# Fitting a nanobody to a DUF2249 domain

Hydrogen bonds are hard to profit from on an exposed protein surface, because water already supplies them. That is the problem posed by this site on a DUF2249 domain-containing protein from Actinomycetes, made mostly of strands with small polar side chains and charged neighbors. Every structure and effect on binding described here comes from computation, and none has been measured.

The target sequence is: MNLPLVDASKGPSIPTLNASEIPHAVRHGAIHGALGTLNVGESMILIAPHDPLPLLKEVDQREESFTREYLKKEPKEVHIKFTRTA

The starting nanobody is: QVQLQESGGGLVQAGGSLRLSCAASGRTGSPYNMAWFRQTPGKEREFVAAIRIRNGRALYADSVKGRLTISRGNAKNTVSLQMNVLKPDDTAVYYCAALIRERDGKQSYWGQGTQVTVSS

Numbering runs sequentially along each chain, without an antibody scheme. Each candidate is made from the best design so far and compared with it, and all mutations are in the nanobody.

## The CDR loops along the target's strands

What happens to binding in the Y32R, R101I variant? It likely drops sharply. Beforehand, Tyr32 in CDR1 only grazes target Ser65, and Arg101 in CDR3 has no lasting contact. Moving a positive charge from one loop to the other leaves no reliable model of the complex, a loss that such sparse contacts do not explain.

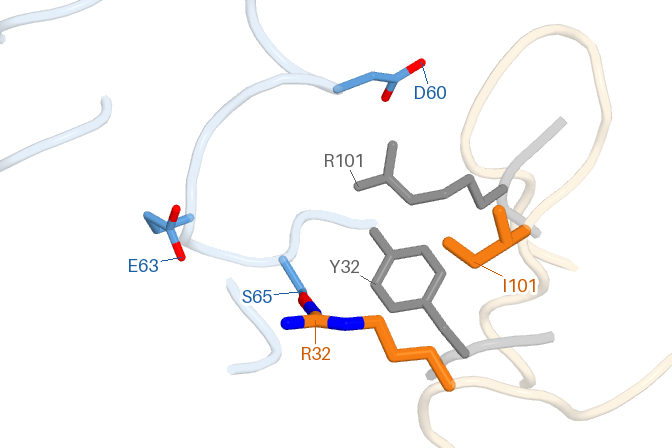
Y32R and R101I near target Asp60, Glu63 and Ser65, with old side chains in gray, new ones in orange and target residues in blue. The close-ups each come from a single predicted structure, whose polar contacts are dashed; the discussion ignores those that don't recur across predictions.

How would you describe the impact of A50K with K106N? Strongly negative, most likely. Ala50 in CDR2 rests on target Thr85, while Lys106 in CDR3 lies against target Asp60 and hydrogen-bonds with it and Arg68. The candidate cannot be placed with confidence. A long, charged lysine may crowd Thr85, or asparagine may lack the reach to cover Asp60.

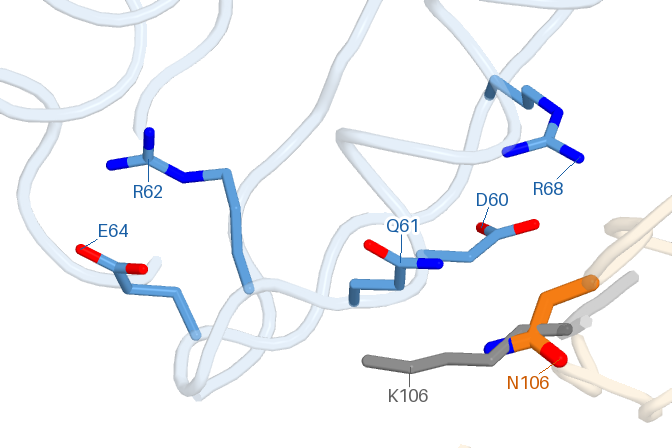
K106N with target Asp60, Glu64 and Arg68.

Would S108T mature affinity? Yes, it is predicted to, and it is carried forward. Ser108 in CDR3 lies against target Arg68 and hydrogen-bonds to its backbone. Threonine keeps both contacts and also packs against target Thr67, so its extra methyl group probably adds a little buried surface without sacrificing the hydroxyl.

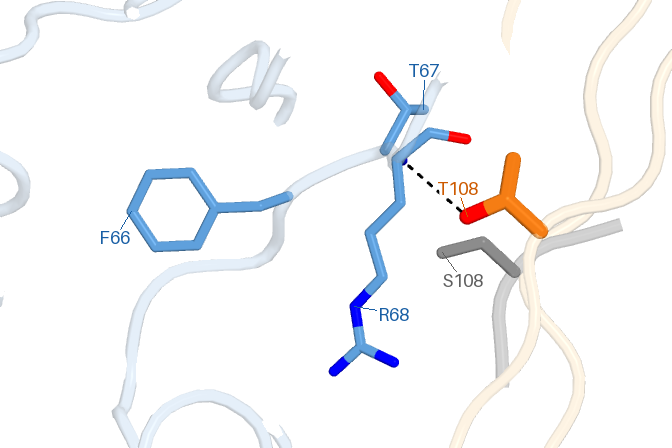
S108T with target Phe66, Thr67 and Arg68.

Where does binding go with L59H, L99F and G105N? Probably far down. Leu59 in CDR2 covers target Val40 and Ala86. In CDR3, Leu99 lies along target Ser65, Phe66 and Thr67, and Gly105 skims Asp60. No trustworthy binding arrangement emerges once two leucines become rigid rings and the glycine gains a side chain, and any of the three could be responsible.

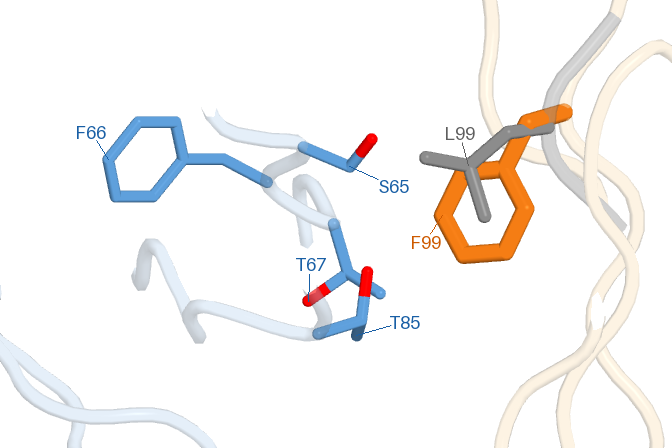
L99F with target Ser65, Phe66, Thr67 and Thr85.

What is the impact of A50L alone? Very negative, in all likelihood. The methyl group of Ala50 sits against target Thr85, and with leucine there the complex no longer models convincingly. Since leucine is nonpolar too, size is the likely problem. Too little room would also fit the earlier result with lysine.

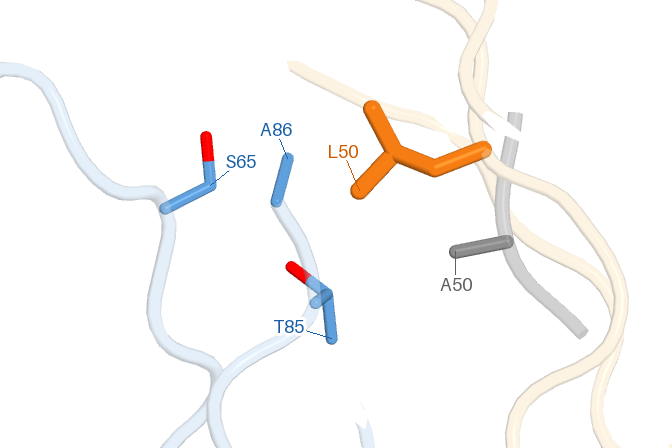
A50L with target Ser65, Thr85 and Ala86.

## CDR3, CDR1 and the target from Asp60 to Thr85

Does K106R count as an affinity-maturing mutation? By prediction it does, and it joins S108T in the best design so far. Both lysine and arginine pack against target Asp60, hydrogen-bond to its backbone, and use their own backbone to bond with Asp60 and Arg68. These unchanged contacts do not explain the gain, though arginine's broad, flat tip may suit the spot better.

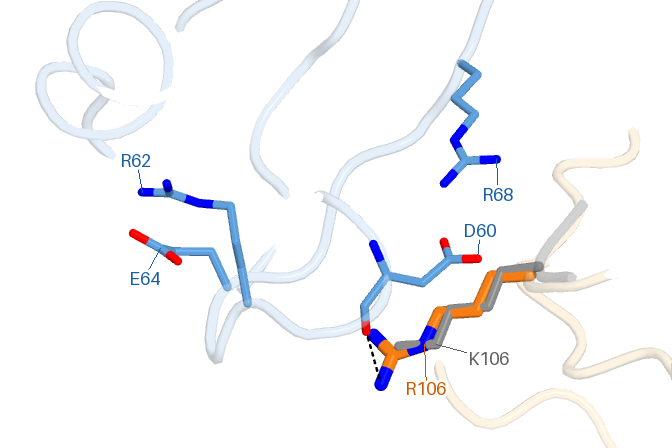
K106R with target Asp60, Arg62, Glu64 and Arg68.

What becomes of binding in the N33S, T108E variant? It is expected to fall steeply. Asn33 in CDR1 hydrogen-bonds to target Thr85, and Thr108 bonds to the backbone of target Arg68. The candidate has no dependable pose. Serine may be too short to reach Thr85, while glutamate puts a longer, charged side chain where a small hydroxyl fits.

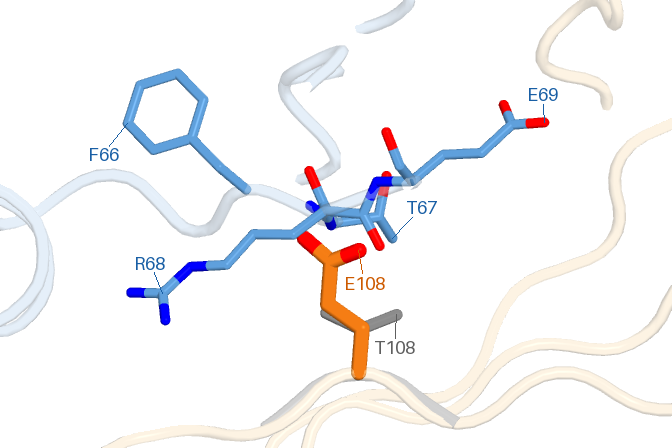
T108E, laid onto the earlier design's pose, with target Thr67, Arg68 and Glu69.

How would you describe the effect of N33V? Negative, most likely. Valine cannot make the hydrogen bond from Asn33 to target Thr85, and it only brushes Ser65 and Thr85. The nanobody's framework Phe37 also loses its packing against Thr85. In this design, valine seems to offer too little in return.

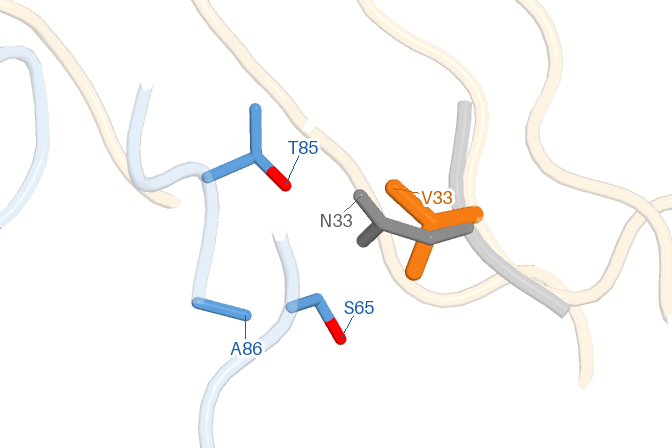
N33V with target Ser65, Thr85 and Ala86.

Would A35N with R106H mature affinity? No, the pair is predicted to erode it badly. Asn35 in CDR1 packs against target Thr85, which alanine hardly reaches. His106 keeps its own backbone bonds and its packing on target Asp60, but lacks arginine's bond to the Asp60 backbone. The nanobody's framework Trp110 also comes away from target Thr67. These losses may outweigh the added contact, though neither mutation is tested alone.

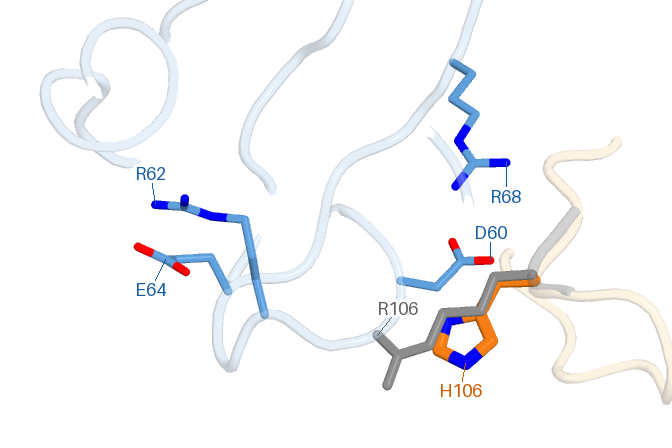
R106H with target Asp60, Arg62, Glu64 and Arg68.

## The rim and the strand around Thr67

What happens to binding with R52W and G105R? It likely suffers a large drop. Arg52 in CDR2 only just reaches target Ala86, and Gly105 only just reaches Asp60. With the substitutions, no credible pose is found. Light contact need not mean spare room: tryptophan may be too bulky, or CDR3 may need glycine's flexibility.

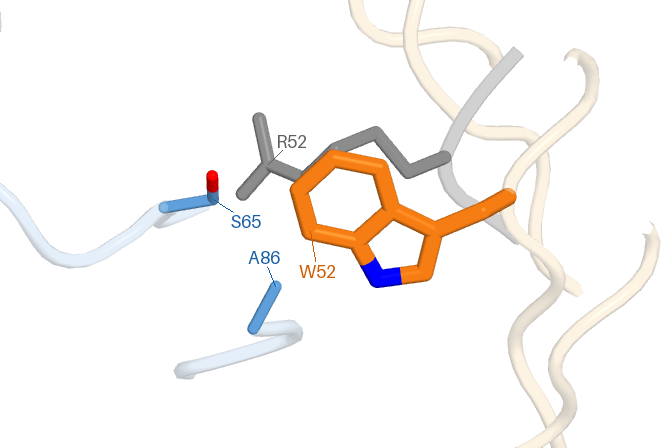
R52W with target Ser65 and Ala86.

What is the combined impact of Y32V, N33S and T108L? Heavily negative, most likely. The mutations replace a residue that grazes target Ser65 and two that hydrogen-bond, to Thr85 and to the Arg68 backbone. The resulting pose is too uncertain to read. Leucine has no hydroxyl to continue the Arg68 bond, but the CDR1 mutations could contribute as well.

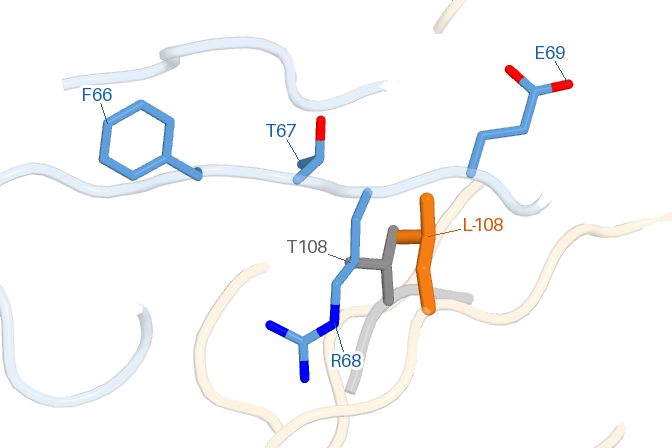
T108L with target Phe66, Thr67, Arg68 and Glu69.

Do Y32I, I53W and L99I together raise affinity? The prediction is yes, and all three are kept. Ile32 grazes target Ser65 as tyrosine does, and position 53 in CDR2 has no stable contact before or after. Leu99 at this stage packs against target Phe66 and Thr67, and isoleucine extends that to Ser65. Its branch near the backbone may suit the strand, but the gain belongs to the trio.

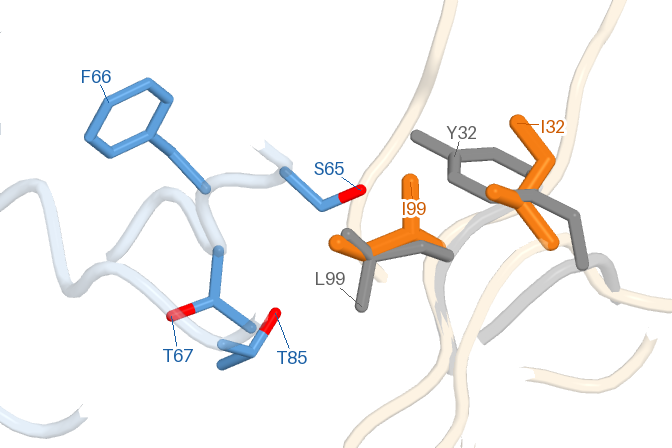
L99I and Y32I with target Ser65, Phe66, Thr67 and Thr85.

How does binding respond to I99N, R106K and T108S? It probably weakens greatly. Ile99 covers target Ser65 through Thr67, Arg106 holds Asp60 and Arg68, and Thr108 packs against Thr67 and Arg68. The candidate cannot be positioned reliably. Two mutations undo earlier predicted gains and the third makes a nonpolar contact polar, so the cost may be shared.

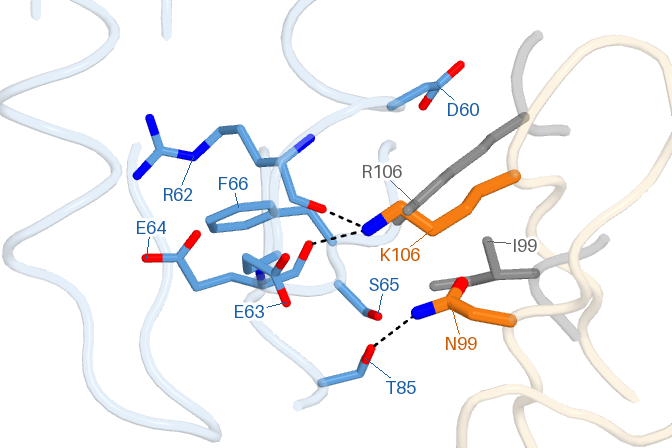
R106K and I99N with target Asp60, Ser65, Phe66 and Thr85.

## Contacts at Arg68 and the target's C-terminus

How would you describe the impact of T108D? Severely negative, most likely. Threonine packs against target Thr67 and Arg68 and bonds to the Arg68 backbone, whereas aspartate yields no convincing complex. A nearby arginine might seem to invite an acid, but the hydrogen-bond partner here is backbone. A carboxylate is costly to strip of water and normally cannot donate a hydrogen bond, which may also apply to the earlier glutamate.

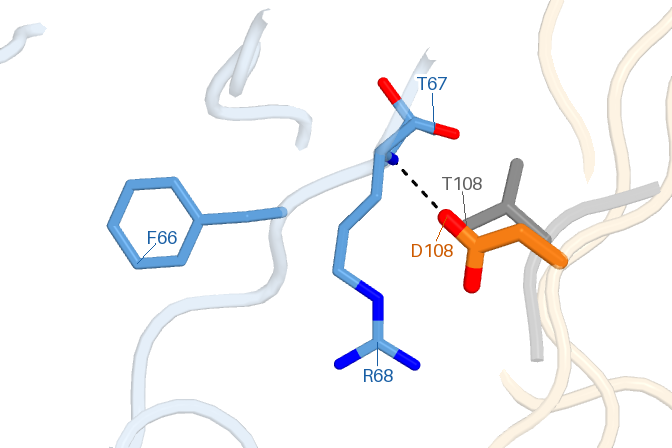
T108D with target Phe66, Thr67 and Arg68.

Would N33V with R57E be considered affinity-maturing? Yes, according to the prediction, and both are carried forward. Val33 again gives up the hydrogen bond to target Thr85, lightly touching Ser65, Thr85 and Ala86. Position 57 in CDR2 makes no persistent contact as arginine or glutamate, but the nanobody's Arg52 and Leu59 gain packing on target Ala86, suggesting that CDR2 settles closer. N33V alone fares worse earlier, so the difference may come from R57E, from the mutations kept since, or from both.

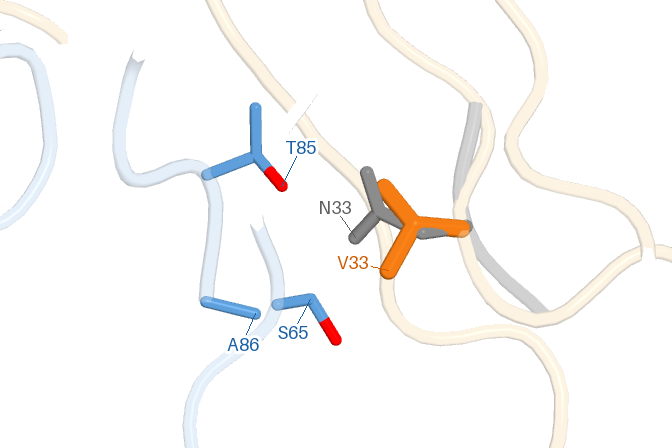
N33V with target Ser65, Thr85 and Ala86.

What happens to binding in the T108I variant? It likely goes down a long way. Isoleucine branches like threonine and still packs against target Thr67 and Arg68, but the hydrogen bond to the Arg68 backbone is gone. The nanobody's Trp110 also loses its packing on target Glu69. Shape alone seems insufficient without the hydroxyl.

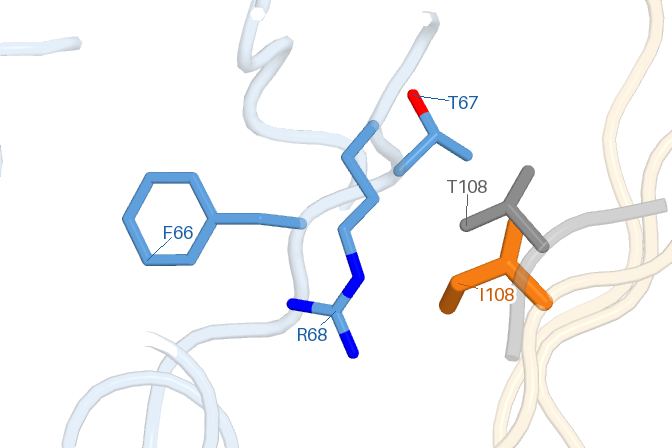
T108I with target Phe66, Thr67 and Arg68.

## What this target wants

The best design overall carries Y32I, N33V, I53W, R57E, L99I, K106R and S108T. It has a confidently modelled interface and is predicted to bind far better than the starting nanobody.

Its sequence is: QVQLQESGGGLVQAGGSLRLSCAASGRTGSPIVMAWFRQTPGKEREFVAAIRWRNGEALYADSVKGRLTISRGNAKNTVSLQMNVLKPDDTAVYYCAAIIRERDGRQTYWGQGTQVTVSS

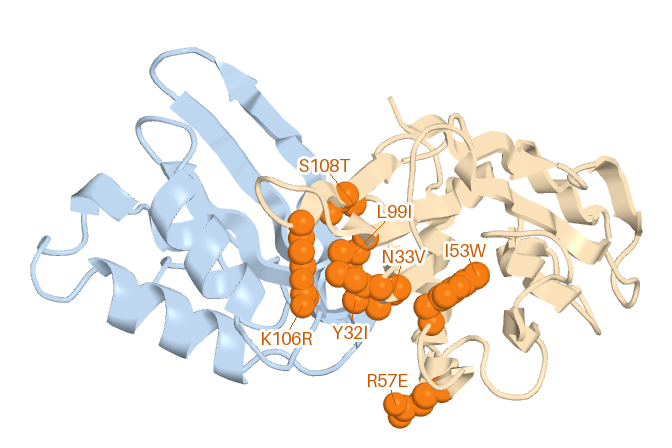
The final complex, with the target in pale blue, the nanobody in pale orange and side chains that differ from the start as orange spheres.

The predictions favor a CDR3 fitted closely to the target from Asp60 to Arg68. Position 108 does best with threonine, which combines compact packing with a hydroxyl for the Arg68 backbone. Position 106 prefers arginine to lysine against Asp60, and the best design has nonpolar isoleucine at 99 along Ser65 through Thr67. In CDR2, position 50 favors a small side chain against target Thr85, while Arg52 and Leu59 cover Ala86.

The framework carries much of the remaining interface, although no candidate mutates it. Its aromatic Phe37, Phe47 and Trp110 cover target residues including Val40, Thr67, Thr83 and Thr85, and Trp110 also bonds to the Arg68 backbone. Its Glu44 and Arg45 form salt bridges with target Lys81 and Glu69 respectively, though Glu44 also sits near the like charge of Glu69.

The predictions argue against bulk at position 50 and against acidic or purely nonpolar side chains at 108. Replacing Gly105 also looks risky, but it is only tried alongside other mutations. Valine at 33 is favored only in combination, so it should be judged together with the loops around it.